# Side-chain swaps in a nanobody against a response regulator domain

The target was a response regulatory domain-containing protein, and the binder was a nanobody (VHH) of 119 residues.

Target sequence: MRIVLAEDNDILRKSLSFFLESKGYNVDQFSDGKDALGAIKNNSYDLILTDINMPGISGMEITQYVRQTLNLDIPVIILTSSGVEQTELDSFDIGANEFIAKPVSPAVLLVRINKLLNVRA

Starting nanobody sequence: QLQLVESGGGLVQPGGSLRLSCEASGFTVSGAWMYWYRQAPGKQRELVAFILGEDFTDYADSVKGRFTISRDNAKNTVYLQMNSLRPEDTAIYYCVTLQEEGSGNIPYWGKGTPVTVSS

Modelled complex:
């Protein structure tokens, strides 16, 4: 199982990657959305985990491109700011599957990932 | 107002033990992402240990088996128990948390507490 992790904060990105790898996932991590999108175009991934806000291309723009331009149905989880309900609604309108408010609970993240990947499997 | 105040550093002999404390205010450590970093003289800051969410913990290879991170939610405090200390553990130890602000996560650093391990 390969996951794209797009998160510009180095501490958060490395911590999330460490956690997910400890659970048996292969994580390709990216600090900006352009590099993440480039990897998605050129590789096969099982799940996209992206911060909603990043320099360059946002998580919303990644989701929109994946759904509307690449026509892929890869599960997308968006990490959102606390209390950003309208952003959550917009994420589902463009095809995101789940959202998780920051600060990220590792237990919640793992449950959501397992749910999405088991449904696809 | 978010603050992190480290304490418990000092001078200790090789093989000794210290417990560092990080008292937090302005946010709740329960469920938070808490980190210990250290900076030795002339070196860059390096990750030592972290606790994510409820109970996921991990450590730098250089300290595994000797250091233990833990948290007391009632005291809003994170600890680093350092055992079998070595001279190379000499550093200023920092408590760090990530807080969500607007569009991103902002790291907040404590002032640090110095630890010296020497005979």
């Amino acid at each position: 199982m390969r996951i794209v992790l797009a998160e510009d904060n180095d501490i958060l990105r490395k911590s999330l990657s460490f956690f997910l790898e400890s659970k048996g996932y292969n994580v390709d991590q990216f600090s900006d959305g352009k590099d993440a999108l480039g990897a998605i175009k050129n590789n096969s991934y099982d799940l996209i985990l992206t911060d909603i806000n990043m320099p360059g291309i946002s998580g919303m723009e990644i989701t929109q491109y994946v759904r509307q331009t690449l026509n892929l149905d890869i599960p997308v989880i968006i990490l959102t700011s606390s209390g950003v309900e309208q952003t959550e609604l917009d994420s589902f309108d463009i095809g995101a599957n789940e959202f998780i408010a920051k600060p990220v609970s590792p237990a919640v993240l793992l449950v959501r990932i397992n749910k999405l990947l088991n449904v696809r499997a | 107002q978010l603050q992190l105040v480290e304490s418990g550093g000092g001078l200790v002999q090789p093989g000794g033990s210290l417990r560092l404390s990080c008292e937090a205010s302005g946010f709740t450590v329960s469920g938070a992402w808490m980190y210990w970093y250290r900076q030795a003289p002339g070196k860059q800051r390096e990750l030592v240990a972290f606790i994510l969410g409820e109970d996921f913990t991990d450590y730098a290879d250089s300290v595994k088996g000797r250091f233990t991170i833990s948290r007391d939610n009632a005291k809003n405090t994170v600890y680093l128990q350092m055992n079998s200390l070595r001279p190379e553990d000499t550093a200023i130890y920092y408590c760090v948390t990530l807080q969500e602000e607007g569009s991103g996560n902002i790291p907040y650093w404590g002032k640090g507490t110095p630890v010296t391990v020497s005979s």

The site included a largely hydrophobic helical face of the target, formed by Ile11, Leu12, Leu16, Phe18 and Phe19 and interrupted by Ser15 and Ser22. Beside it lay the segment from Lys102 to Pro106, and a more polar region around Glu7, Asn9, Asp51 and the loop from Ser81 to Val84. Numbering is sequential along each chain and follows no antibody scheme.

The structures and binding effects described here, however plausible, were computed and not measured. Each trial made one swap in the parent sequence, meaning the best design up to that point.

## Trial 1: Y35T

Y35T, in CDR1, was expected to reduce affinity. The binder's Tyr35 lay against target Ile11 and Ser15 and hydrogen-bonded to the serine. The variant could not be placed reliably, but threonine probably held its hydroxyl too close to the backbone to do the same job.

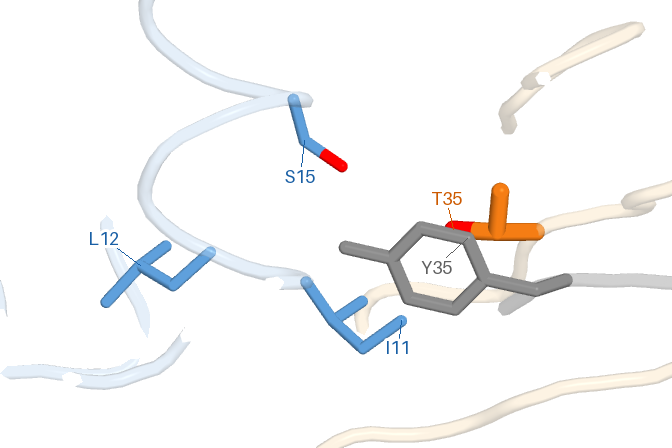
Y35T, with the old side chain in gray, the new one in orange and target Ile11, Leu12 and Ser15 in blue. Each close-up shows one of several predicted models, with close polar atoms joined by dashes; a bond that most other predictions lack is treated as absent in the text.

## Trial 2: Y35M

Predicted affinity also fell with Y35M, and no dependable binding geometry emerged. Methionine has more reach than threonine and could in principle suit target Ile11, but it lacks both the flat ring and the hydroxyl with which tyrosine engaged target Ser15.

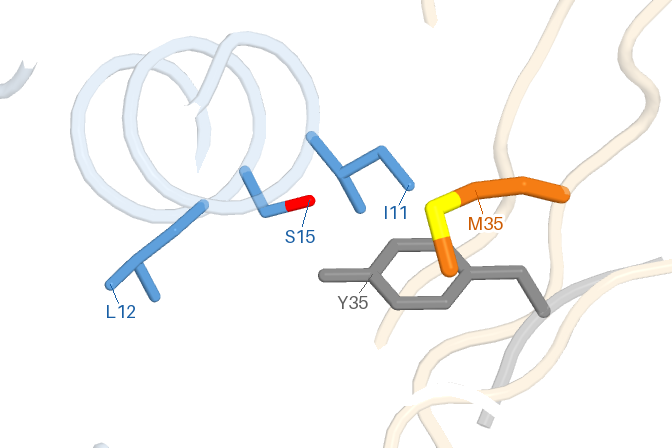
Y35M beside target Ile11, Leu12 and Ser15.

## Trial 3: F50N

The CDR2 swap F50N was expected to weaken binding. The binder's Phe50 rested on target Phe18, one aromatic ring against another. A small polar amide would presumably cover that ring poorly, although the variant's placement was too uncertain to show this.

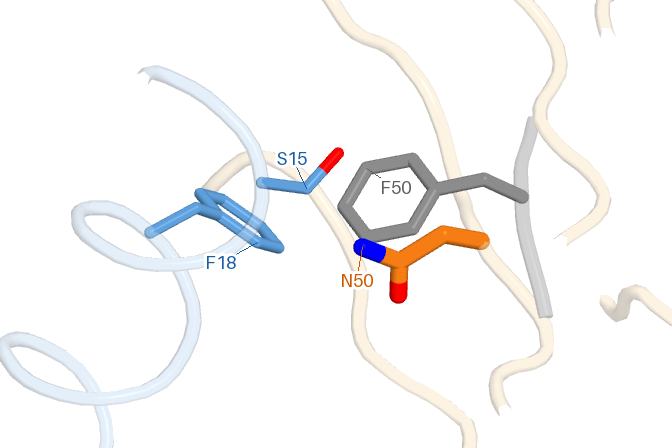
F50N with target Ser15 and Phe18.

## Trial 4: F56L

F56L, also in CDR2, lowered the predicted affinity. In the parent sequence, Phe56 packed against target Phe19 and Ser22. The variant gave no trustworthy model of the complex, but since leucine is also hydrophobic, the loss suggested that the ring's size or shape mattered.

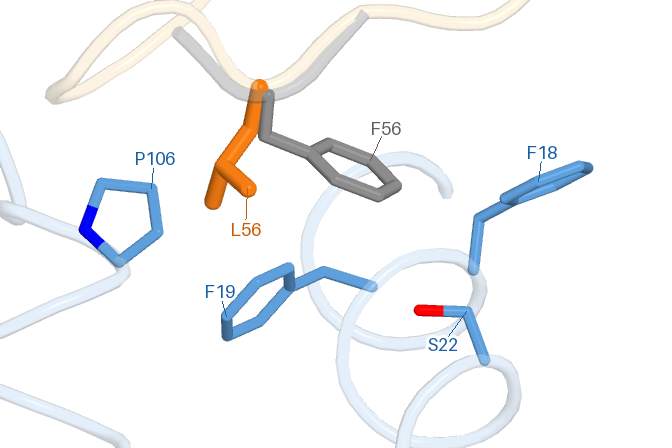
F56L laid onto the earlier design's pose, with target Phe18, Phe19, Ser22 and Pro106.

## Trial 5: E100F

E100F, in CDR3, was expected to enhance affinity and entered the parent sequence. The binder's Glu100 had contacted target Ser81 and Ser82, hydrogen-bonding to the backbone of the latter. Phe100 instead packed against target Leu12, Lys102 and Pro103, whose aliphatic portions offer a good surface for a ring.

Nearby, the binder's Asn105 gained hydrogen bonds to target Glu7 and Asp51 and a contact with Leu12. The benefit may therefore have come from a better-seated loop as well as from the ring itself.

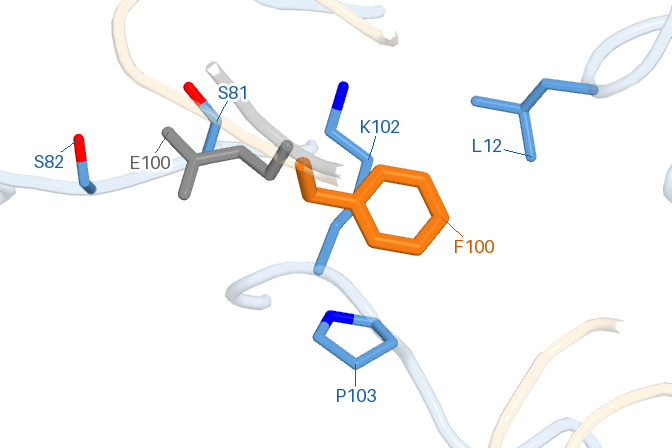
E100F among target Leu12, Ser81, Ser82, Lys102 and Pro103.

## Trial 6: W33V

A large loss of affinity was predicted for W33V in CDR1. The binder's Trp33 had spanned target Leu12, Leu16 and Val104 and hydrogen-bonded to the Val104 backbone, linking the helix to the neighboring loop. With valine the binding mode was unresolved, plausibly because this short side chain could neither fill the space nor donate the bond.

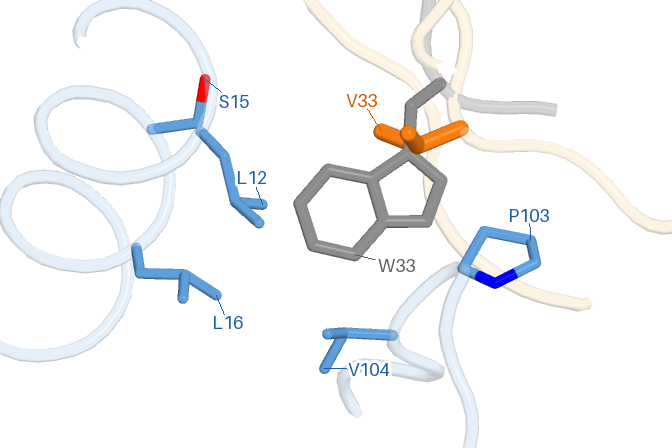
W33V with target Leu12, Ser15, Leu16, Pro103 and Val104.

## Trial 7: G102R

G102R, in CDR3, raised the expected affinity and was carried forward. The binder's Gly102 had offered only a backbone hydrogen bond to target Ser81. Arginine reached the backbone of target Gly83 and formed a salt bridge with Glu88. Its length and positive charge apparently outweighed the loss of the old bond and of the packing between binder Asn105 and target Leu12.

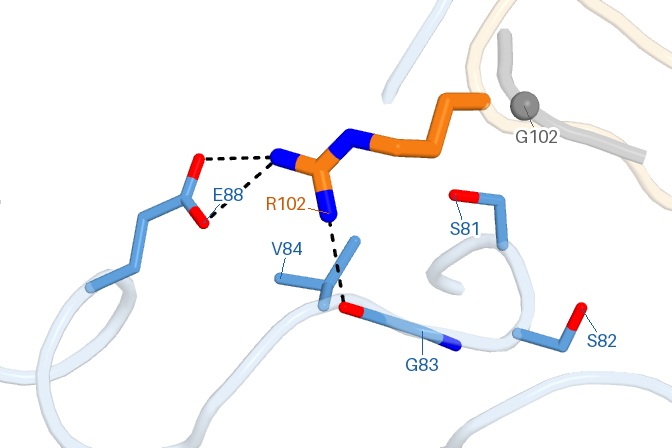
G102R alongside target Ser81, Ser82, Gly83, Val84 and Glu88.

## Trial 8: L98Y

The CDR3 swap L98Y was expected to reduce affinity sharply. The binder's Leu98 sat against target Ile11 and Leu12 in a purely aliphatic contact. Tyrosine may have been too bulky there, or may have buried its hydroxyl without a partner. No reliable structure was available to distinguish the two.

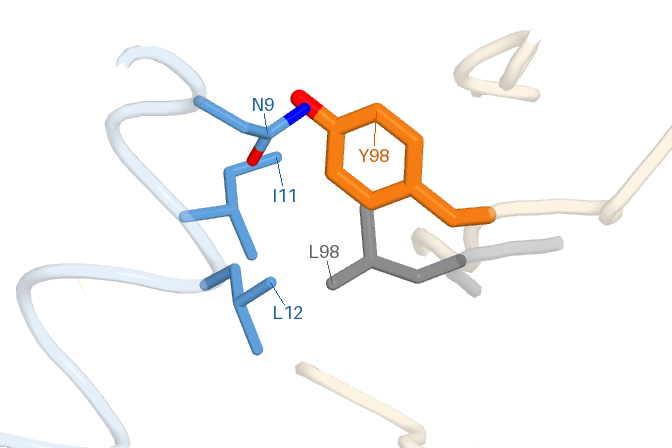
L98Y superimposed on the earlier design's pose, with target Asn9, Ile11 and Leu12.

## Trial 9: Y35Q

With Y35Q, predicted binding was far weaker, and the nanobody's position became uncertain. Glutamine can form hydrogen bonds, yet it did not stand in for tyrosine at target Ile11 and Ser15. Taken with threonine and methionine, this suggested that the position needed a rigid ring and a well-placed hydroxyl, though their separate roles were not tested.

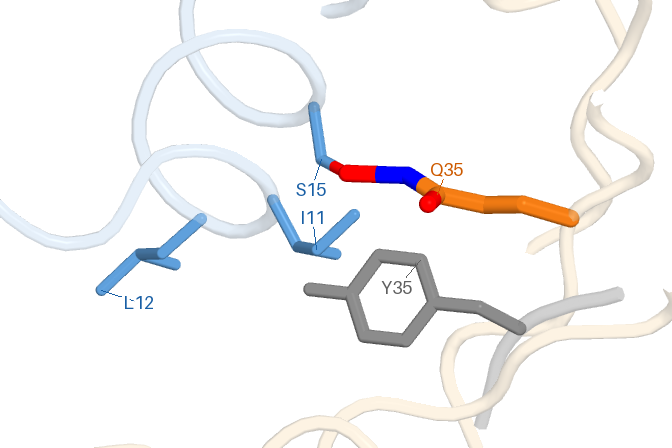
Y35Q next to target Ile11, Leu12 and Ser15.

## Trial 10: D58G

D58G, in CDR2, was expected to enhance affinity and was kept. The binder's Asp58 had only grazed target Phe18 and Ser22, and glycine remained at the fringe of Phe18. That target ring gained a contact with binder Phe56 and lost one with binder Leu47. These changes did not clearly explain the gain, though removing a charge or freeing the backbone may have helped CDR2 settle.

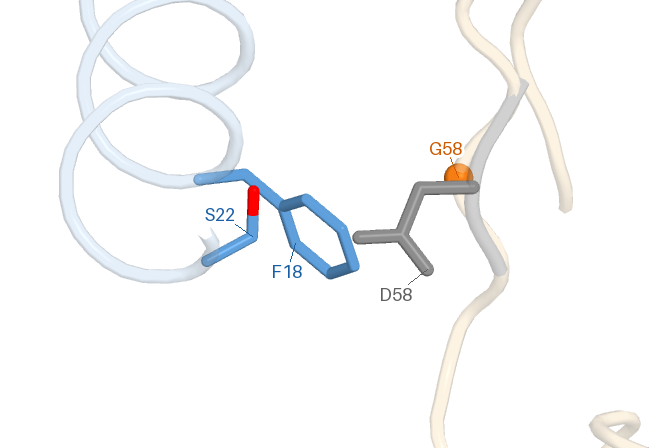
D58G near target Phe18 and Ser22.

## Trial 11: P107A

P107A, in CDR3, left the expected affinity about the same and was not adopted. The binder's Pro107 brushed target Asn9 and Ile11, and alanine still brushed Ile11, so there was probably little to lose.

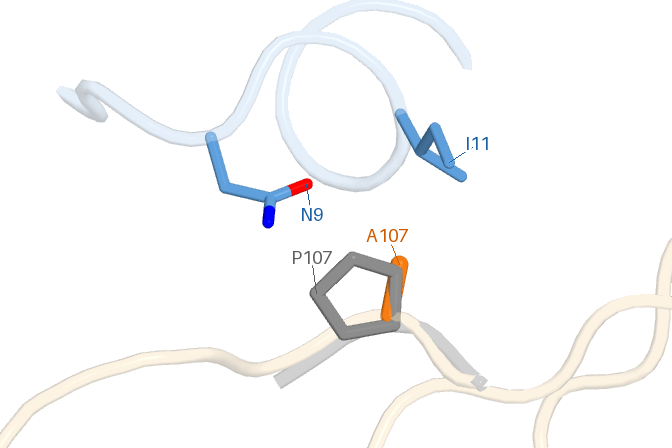
P107A with target Asn9 and Ile11.

## Trial 12: N105D

Little change in affinity was predicted for N105D in CDR3, so asparagine stayed. The binder's Asn105 hydrogen-bonded to target Glu7, Asp51 and Lys102. Aspartate preserved its packing and backbone hydrogen bond with target Asn9 and made a salt bridge with Lys102, but it also brought negative charge close to Glu7 and Asp51. Attraction and repulsion may have roughly cancelled.

Elsewhere, binder Trp33 gained contact with target Pro106 as binder Phe56 lost it, and the backbone of binder Phe100 lost a hydrogen bond to target Ser82.

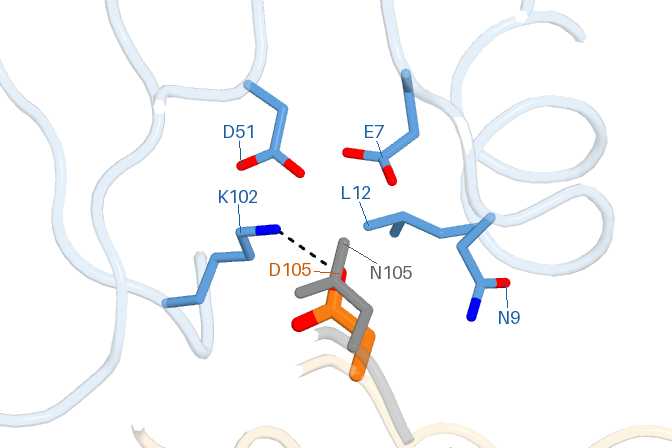
N105D among target Glu7, Asn9, Leu12, Asp51 and Lys102.

## Trial 13: F56L

Made in the updated parent sequence, F56L was again expected to reduce affinity. This time the contacts could be read: leucine retained target Phe19 and Pro106 but lost Phe18. Binder Leu52 also came away from target Ser15, and the backbone bond from binder Phe100 to target Ser82 disappeared. The broader ring seemed better able to span the target's adjacent phenylalanines.

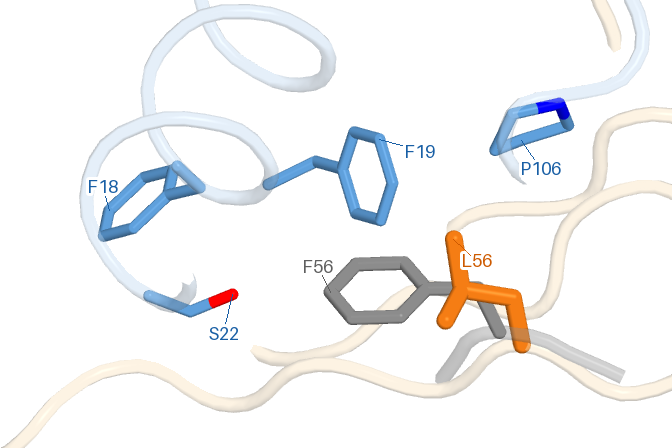
F56L with target Phe18, Phe19, Ser22 and Pro106.

## Trial 14: R102G

The reversal R102G weakened predicted binding, and arginine was retained. Glycine gave up the salt bridge to target Glu88 and the bond to the Gly83 backbone, leaving only glancing contact with target Asn53 and Ser81. Binder Phe100 also lost its backbone bond to target Ser82. The result supported a continuing role for arginine after D58G.

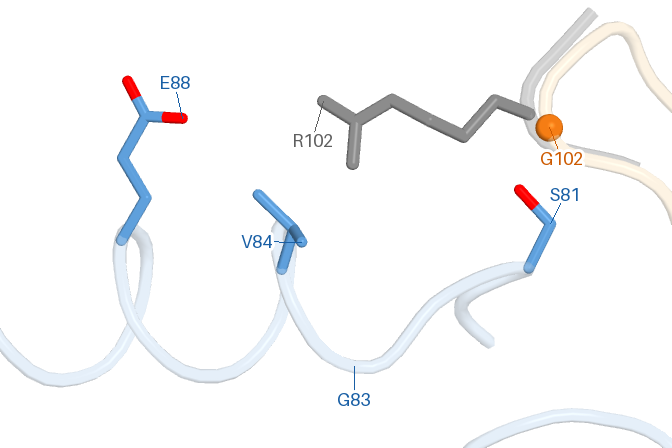
R102G beside target Ser81, Gly83, Val84 and Glu88.

## Trial 15: Y59I

Y59I, in CDR2, was essentially neutral for predicted affinity, and the parent sequence stood. Both side chains only skimmed target Phe18, as befits a position at the rim of the interface.

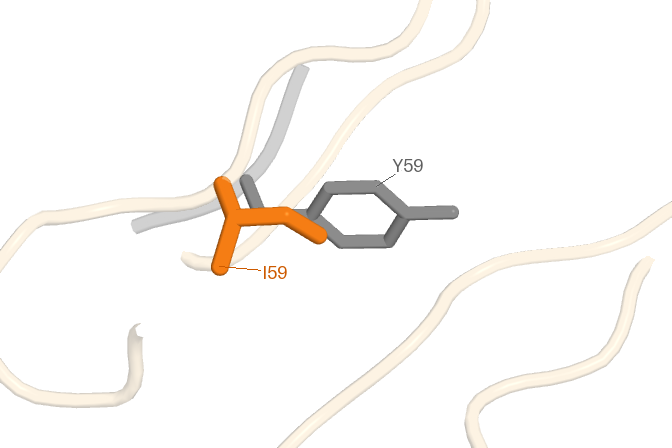
Y59I, with no target residue close enough to be drawn.

## Trial 16: W33Y

W33Y was expected to enhance affinity and joined the parent sequence. Before the swap, binder Trp33 still packed against target Leu12, Leu16 and Val104, but no longer showed its earlier hydrogen bond. Tyr33 packed against target Leu12 and Pro103 and restored a bond to the Val104 backbone. Set against the valine result, this pointed to an aromatic hydrogen-bond donor, with tyrosine perhaps offering the better geometry in this background.

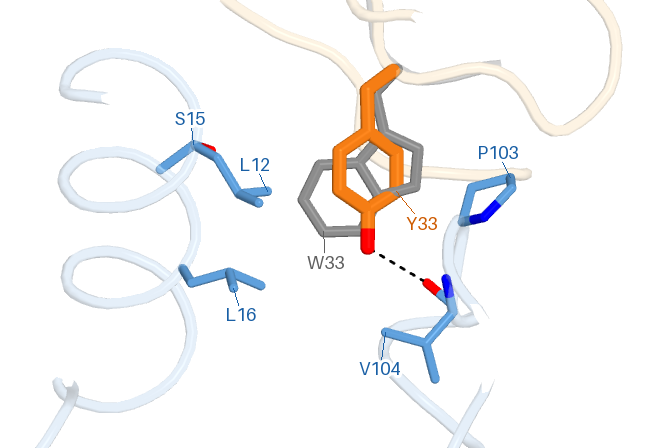
W33Y among target Leu12, Ser15, Leu16, Pro103 and Val104.

## Trial 17: G31R

No appreciable shift in affinity was expected from G31R in CDR1, and it was not kept. Like glycine, arginine made only marginal contact with target Pro103. Unlike binder Arg102, it found no acidic partner.

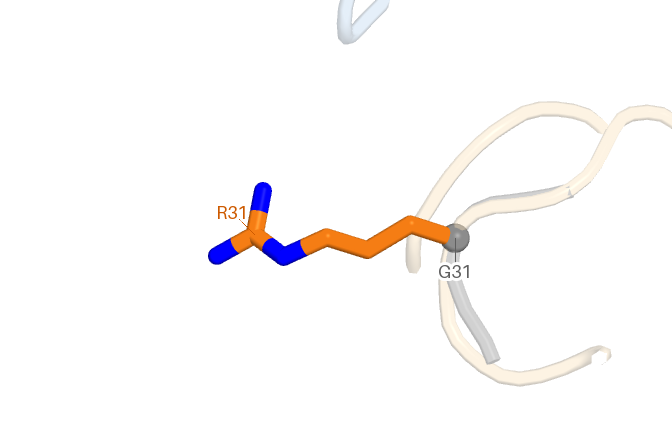
G31R, with no target residue within drawing range.

## The final design

The best design overall was W33Y+D58G+E100F+G102R. It was expected to bind far more strongly than the starting nanobody, and its interface was modelled with confidence.

Final sequence: QLQLVESGGGLVQPGGSLRLSCEASGFTVSGAYMYWYRQAPGKQRELVAFILGEDFTGYADSVKGRFTISRDNAKNTVYLQMNSLRPEDTAIYYCVTLQFERSGNIPYWGKGTPVTVSS

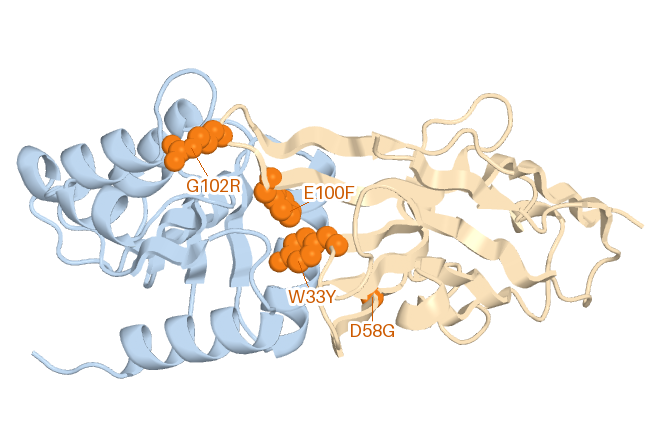
The whole final complex, with the target in pale blue, the binder in pale orange and the side chains changed by W33Y+D58G+E100F+G102R as orange spheres.

## What this target wants from a binder

Along the target helix, the predictions favored a mostly aromatic surface. Binder Tyr35 covered target Ile11 and hydrogen-bonded to Ser15, binder Phe50 met target Ser15 and Phe18, and binder Phe56 spread over target Phe18, Phe19, Ser22 and Pro106. At binder position 98, facing target Ile11 and Leu12, leucine was much preferred to tyrosine. The binder's Leu52 and framework Tyr37 added packing but were never varied.

Between target Leu12 and Pro103, the models favored rings at binder positions 33 and 100. Tyr33 also bonded to the backbone of target Val104, while the backbone of Phe100 engaged target Ser82. In the polar region they favored a long, positive side chain at binder position 102 to reach target Glu88. Neutral Asn105 suited the mixed charges of target Glu7, Asp51 and Lys102, where aspartate brought no advantage.

At the rim, glycine was preferred to aspartate at binder position 58, while the swaps at 31, 59 and 107 made little difference. The predictions argued against removing the binder's rings at 33, 35, 50 or 56, putting a bulky polar ring at 98, or giving up the arginine at 102.